A glutamate lies at the heart of this site, on a helical surface where acidic side chains surround a pair of arginines and small nonpolar patches. It belongs to our target, a phasin domain-containing protein from Paraburkholderia, and the binder facing it is a nanobody. All the complexes here are computer models, so every binding outcome is a prediction rather than a measurement.

Target sequence: MTDSILSTKALHRLIDSAAGEFAVAEETLVDLGALFEAIVAATKGHELAHRLAALGARTAEEYRDSFEGMKEGYNEHSRNIVEAMKAHRSKCPYVCSAEYSSQEFTA

Starting nanobody: QVQLVESGGGSVQAGGSLRLSCAASGSISDLFSMGWYRQAPGKQRELVAAIYSDGYISYADFVKGRFTISRDNAKNTVYLQMNSLKPEDTAVYYCKARPSVTPGNLRGPRYWGQGTQVTVSS

Structure prediction before any mutation:
Amino acid sequence: MTDSILSTKALHRLIDSAAGEFAVAEETLVDLGALFEAIVAATKGHELAHRLAALGARTAEEYRDSFEGMKEGYNEHSRNIVEAMKAHRSKCPYVCSAEYSSQEFTA
Amino acid sequence: QVQLVESGGGSVQAGGSLRLSCAASGSISDLFSMGWYRQAPGKQRELVAAIYSDGYISYADFVKGRFTISRDNAKNTVYLQMNSLKPEDTAVYYCKARPSVTPGNLRGPRYWGQGTQVTVSS
């Protein structure tokens, strides 16, 4: 059984990592959407291929917008954590505030 | 290049109805999609409904038949008829339009309206 206690710094890094993964997913879906749209244009007169490509283009757009929303939400959470840590650091003048700002994570 | 103007938001009691409008203007040649998104405080922006250039319509699951998207092609305007409104529908509603990709721009820009507030009180 694995027990872990996540520090605020570790949670912040996880949130930033998740935002980065959503950004990659968003960009991938932009590219796939453009590919499917090109196939739609190229398959006039080929009804099955045309309809499947249109399905792909719509699906890619919907997931692109979803991942963009997730990315923006996680970026907002990241900013809020940073602001809370800055407020804590100005009220706690000892090493813990400086340690967090160095981007080091202690287990 | 493309400008979107939302209207029709406001306050209503639960069970009530509102109709949102989004008029597109400017460089509005081939639009691939138009649709409605919403964002409640502290939540991520989410799709409500979209209409595509081929006439296909998509709804988010939470709509459950309560909302209807429609398009007036002559006016480049989409509408969202919202019935049986719930307090959970309280959000800023945004219109989105995306022109079709071109060989010169495979990433196709997206255009957003400034949003219209919908408030549903219990």

That glutamate is target E61, and the starting binder meets it with F32 and S33 from CDR1 and K96 and R98 from CDR3. Numbering runs sequentially along each chain, with no antibody scheme. We compare each mutant with the parent, meaning the best design so far.

## Threonine at 56

Should we expect Y56→T to leave binding intact, or change it? The prediction is that it stays about intact.

In CDR2, the tyrosine rests against target R58, and the much smaller threonine does too, so the contact apparently needs no aromatic ring. The starting design remains the parent.

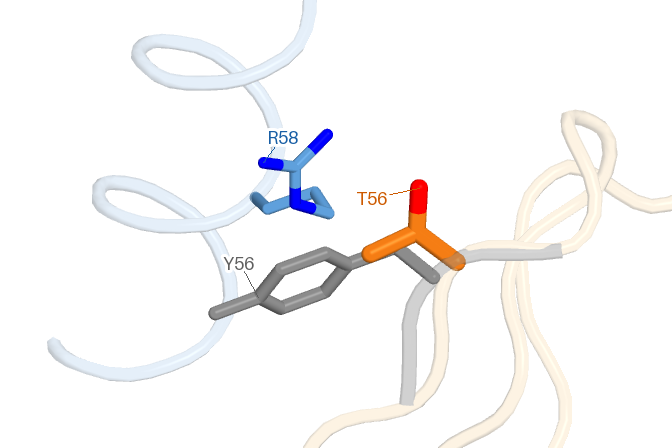
Y56→T beside target R58, with the old side chain gray, the new one orange and the target's residues blue. These views use one predicted model apiece and draw its polar contacts as dashes; the text follows the consensus of the predictions, so the two can differ.

## Tyrosine at 32

What is your verdict on F32→Y: tighter, looser or the same? Looser, as modelled.

The phenylalanine lies against target E37, A57 and E61. Tyrosine keeps the glutamates but loses A57, which suggests that its added hydroxyl fits poorly near that small nonpolar residue. We keep F32.

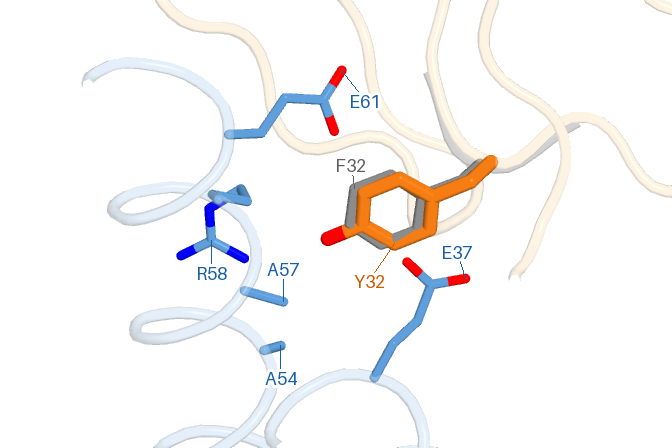
F32→Y among target E37, A54, A57, R58 and E61.

## Glycine at 107

Can you say whether the binder attaches better after R107→G? No, it is predicted to attach about as before.

This CDR3 arginine forms salt bridges with target E27 and D31 and leans on V30. Glycine gives those up and gains a backbone hydrogen bond to target R64. Perhaps that compensates, or perhaps the bridges are worth little in water. The parent stays.

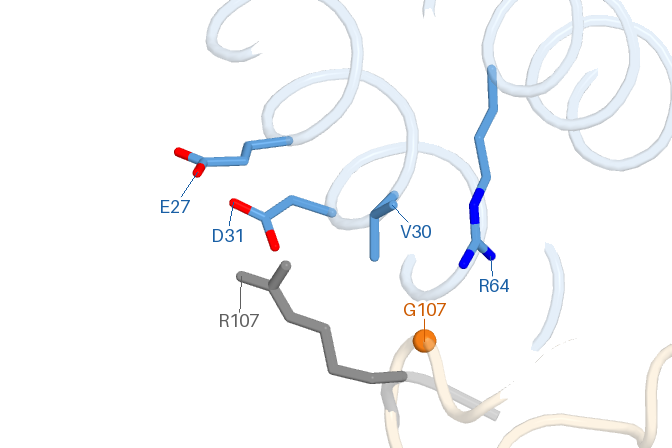
R107→G with target E27, V30, D31 and R64.

## Positions 56 and 101

Would you expect Y56→T/V101→I to change binding? It does, for the better, in the prediction.

Binder T56 still touches target R58. In CDR3, isoleucine preserves valine's contact and backbone hydrogen bond with target E37, and also reaches A34. Binder R107 gains a backbone hydrogen bond to target R64. Since Y56→T alone makes little difference, the extra nonpolar contact of I101 is the likelier cause. Both substitutions go into the new parent.

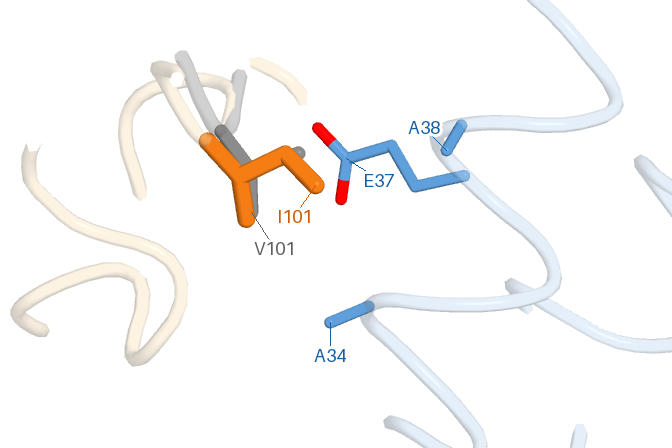
V101→I beside target A34, E37 and A38.

## Position 32 on the new parent

Is binding tighter, looser or the same with F32→Y in this background? It is again predicted to be looser.

As before, the ring stays against target E37 and E61 but parts from A57. The repetition strengthens the inference that this spot prefers phenylalanine to tyrosine, and F32 stays.

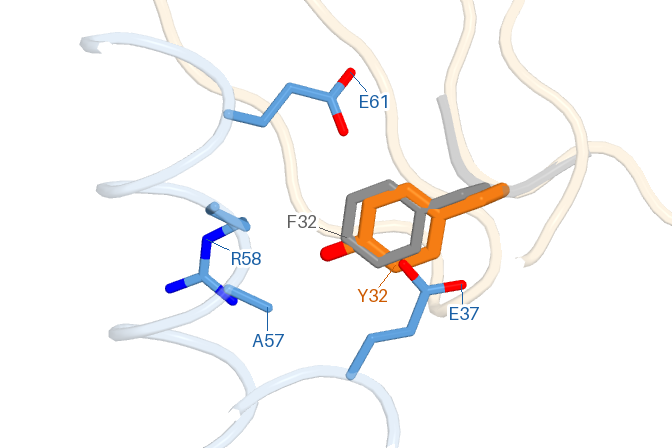
F32→Y with target E37, A57, R58 and E61.

## Aspartate at 109

Does P109→D help the binder attach? No, modelled attachment is much as before.

Neither proline nor aspartate makes lasting contact with the target from this CDR3 position, which may be why a negative charge is tolerated despite the acidic site. We leave the parent alone.

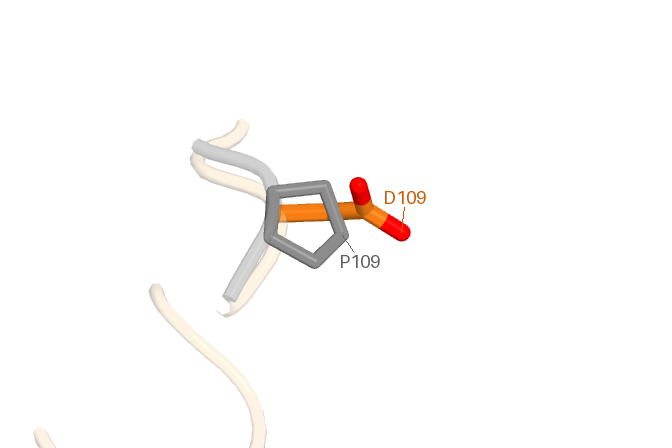
P109→D, with no target residue near enough to be drawn.

## Arginine at 33

Should S33→R leave binding as it is, or change it? It changes predicted binding for the better.

Serine makes a hydrogen bond to target E61. The longer arginine lies along target E61 and D65 and forms salt bridges with E62 and D65, so a positive charge within this acidic cluster plausibly explains the gain.

The neighbors adjust too. Binder F32 now touches target R58, while binder Y52 meets target E61 and hydrogen bonds to the R58 backbone. Binder L47 and S58 lose target E62, and binder Q44 loses target M70. This mutant becomes the parent.

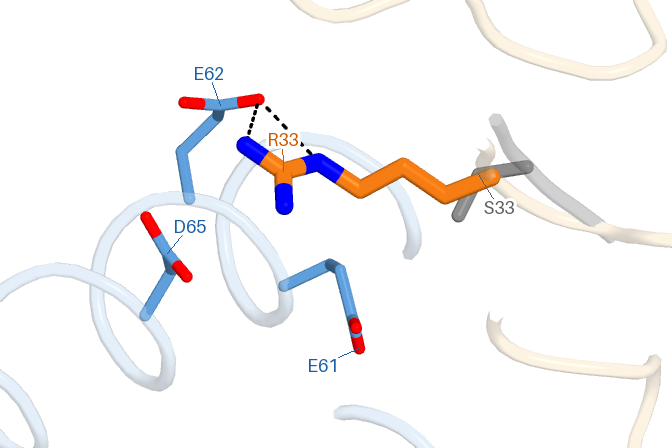
S33→R facing target E61, E62 and D65.

## Positions 98 and 110

How would you call R98→N/R110→N: tighter, looser or the same? Far looser, by prediction.

In the parent, these CDR3 arginines pair with target glutamates, R98 with E37 and E61, and R110 with E26 and E68, although both sit near the positive target R64. The mutant cannot be placed reliably on the target. Short, neutral asparagines presumably cannot replace those salt bridges, but we cannot divide the blame between them. Both arginines stay.

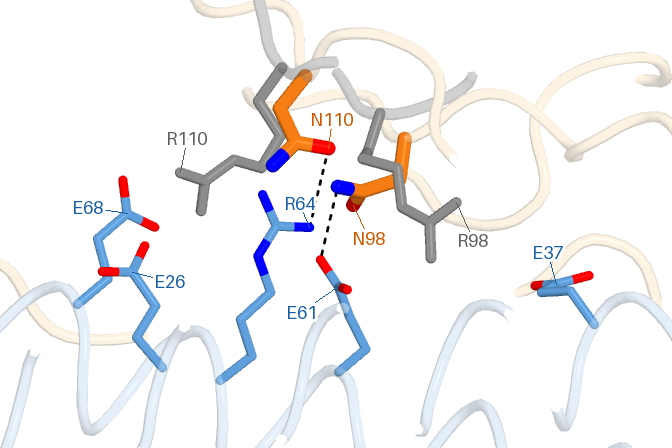
R98→N/R110→N with target E26, E37, E61, R64 and E68.

## Tyrosine at 101

Will the binder hold on better after I101→Y? No, it is expected to hold less well.

Tyrosine retains isoleucine's contacts with target A34 and E37, reaches V30 and G33, and hydrogen bonds to R64. Binder L106 also settles against target A34. However, binder R107 and G108 lose their backbone hydrogen bonds to target R64. The bulky ring may disturb the loop at a cost that its new contacts cannot repay. We keep I101.

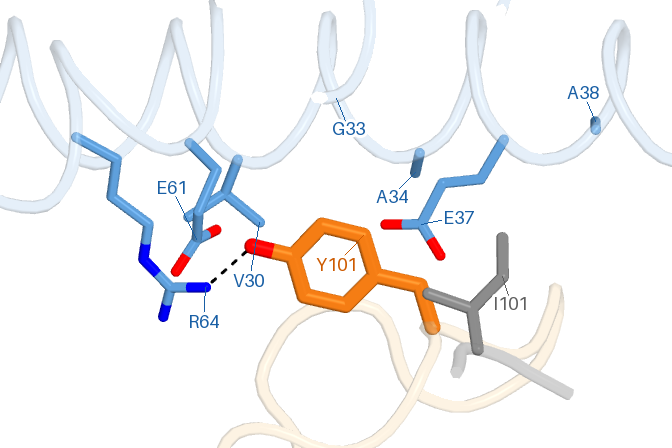
I101→Y among target residues including V30, G33, A34, E37 and R64.

## Positions 100 and 110

Do you expect S100→N/R110→Q to preserve binding or alter it? Computed binding is roughly preserved.

Binder position 100 only grazes target E37, before and after. Glutamine at 110 gives up the salt bridges to target E26 and E68, but hydrogen bonds to E68 and rests on R64 without charge repulsion. That relief may offset the losses, which include binder F32's contact with target R58 and binder K96's bridge to target E68. The parent is unchanged.

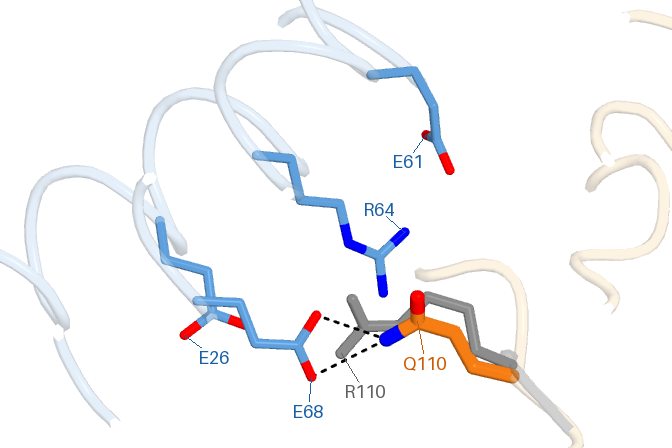
R110→Q with target E26, E61, R64 and E68.

## Tryptophan at 54

Tighter, looser or the same for D54→W? Much looser, in the model.

The CDR2 aspartate forms a salt bridge with target R58. With tryptophan, the nanobody sits differently, and the new ring lies against target A34, L35 and A38. Losing the charge pair, adding bulk, or both may undermine the original arrangement. D54 stays.

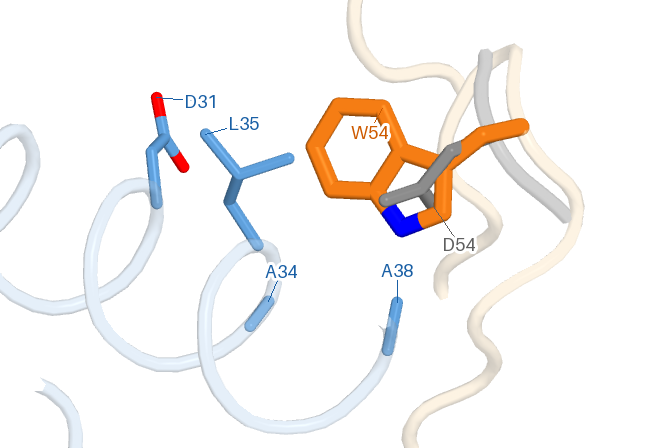
D54→W near target D31, A34, L35 and A38, with the old binder laid onto the new pose.

## Positions 32 and 52

Could you say whether F32→V/Y52→F makes the binder attach better? No, predicted attachment is far weaker.

In the parent, F32 spans target E37, A57, R58 and E61. Binder Y52, in CDR2, lies along target R58, E61 and E62, hydrogen bonding to E62 and the R58 backbone. The mutant yields no trustworthy complex to inspect. It loses a ring at one position and a hydroxyl at the other, and this result alone cannot separate them. Neither substitution is kept.

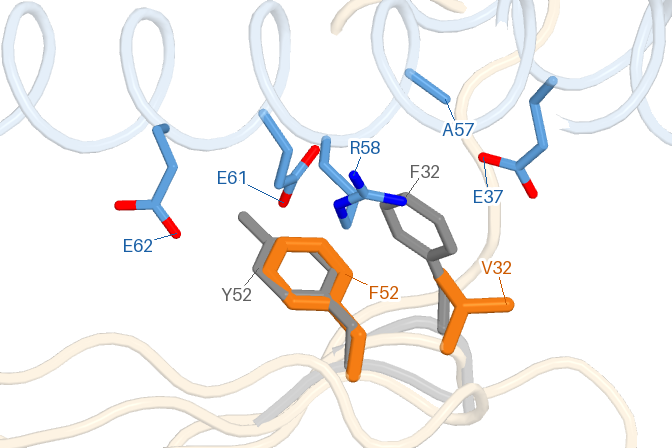
F32→V/Y52→F laid onto the parent's pose, with target E37, A57, R58, E61 and E62.

## Positions 32 and 56

Should we expect binding to change with F32→Y/T56→S? Yes, the prediction changes greatly for the worse.

Both original side chains touch target R58, and binder F32 also covers target E37, A57 and E61. The mutant's placement is too uncertain to give new contacts. Tyrosine at 32 is unfavorable in earlier parents and probably contributes, while the cost of removing threonine's methyl group is unknown. We keep the parent.

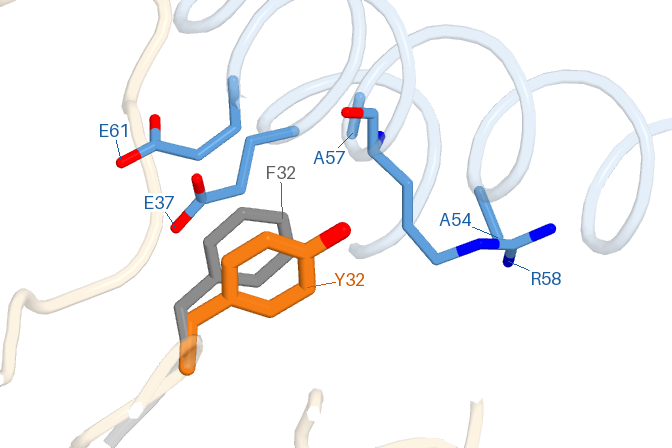
F32→Y laid onto the parent's pose, with target E37, A54, A57, R58 and E61.

## Aspartate at 52

What verdict would you give Y52→D? Far looser binding is predicted.

No dependable arrangement emerges for this mutant. Aspartate removes the ring that covers target R58, E61 and E62, and would bring a negative charge toward those glutamates. Lost surface and repulsion are both reasonable explanations. Y52 stays.

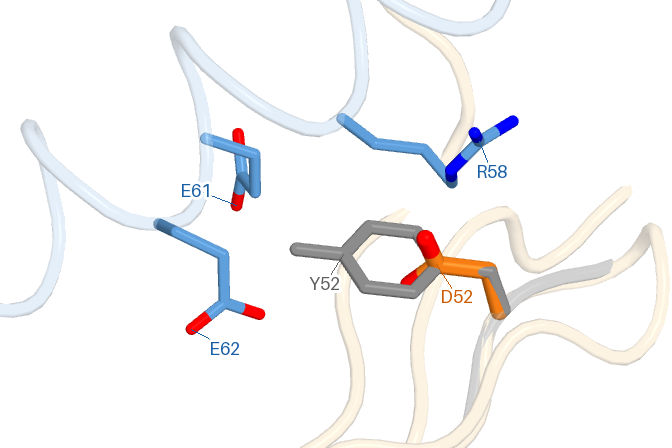
Y52→D laid onto the parent's pose, beside target R58, E61 and E62.

## Positions 100 and 106

Does the binder attach better with S100→T/L106→I? No, it is computed to attach about as well as before.

These CDR3 positions merely brush the target, 100 at E37 and 106 at A34, with either set of side chains. Conservative substitutions at the fringe seem to matter little, and neither is carried forward.

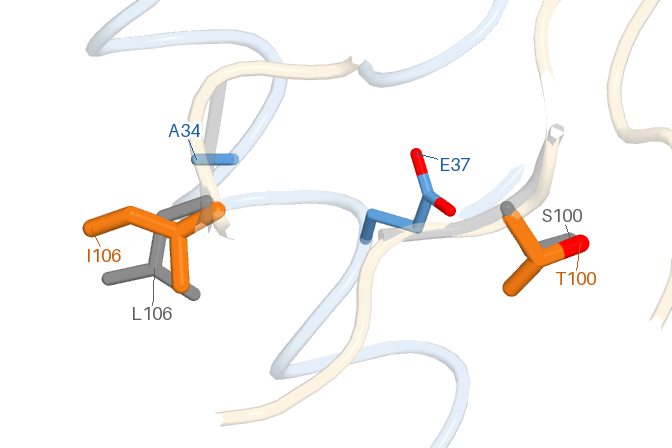
S100→T/L106→I near target A34 and E37.

## Phenylalanine at 52

Will Y52→F on its own leave binding intact, or change it? Predicted binding stays essentially intact.

Phenylalanine still covers target R58, E61 and E62, although tyrosine's hydrogen bonds disappear, as does the bridge from binder R33 to target E62. The ring therefore seems more important than the hydroxyl. This also points to F32→V, alone or in combination, as the trouble in F32→V/Y52→F. The parent stands.

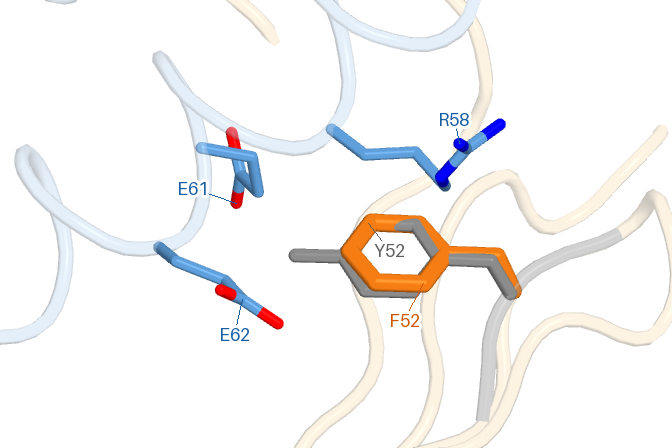
Y52→F beside target R58, E61 and E62.

## The resulting design

The best design overall carries S33→R/Y56→T/V101→I. It is predicted to bind far better than the start, with moderate confidence in the modelled interface.

Final sequence: QVQLVESGGGSVQAGGSLRLSCAASGSISDLFRMGWYRQAPGKQRELVAAIYSDGTISYADFVKGRFTISRDNAKNTVYLQMNSLKPEDTAVYYCKARPSITPGNLRGPRYWGQGTQVTVSS

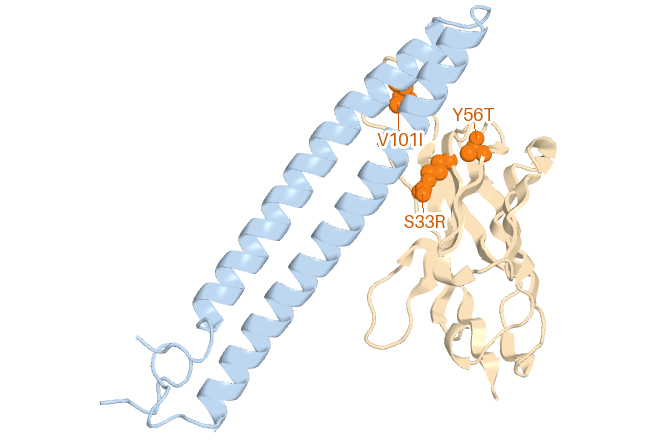
The whole final complex, with the target pale blue, the binder pale orange and the side chains that differ from the start as orange spheres.

So what does this target want? The predictions favor long, positive side chains facing its acidic center, most clearly binder R33 against target E62 and D65. Binder K96, R98 and R110 add further salt bridges, though not every charge is needed: mutants with glycine at 107 or glutamine at 110 fare about as well as their parents.

The predictions also favor phenylalanine at binder position 32, an aromatic ring at 52, and aspartate at 54 opposite target R58. At binder position 101 they favor a medium-sized nonpolar side chain, isoleucine, which reaches target A34 while the loop backbone holds target R64. Binder positions 56, 100, 106 and 109 appear more forgiving.

The predictions argue against tyrosine at 32 or 101, a small side chain such as valine at 32, aspartate at 52, tryptophan at 54, and exchanging both R98 and R110 for asparagine.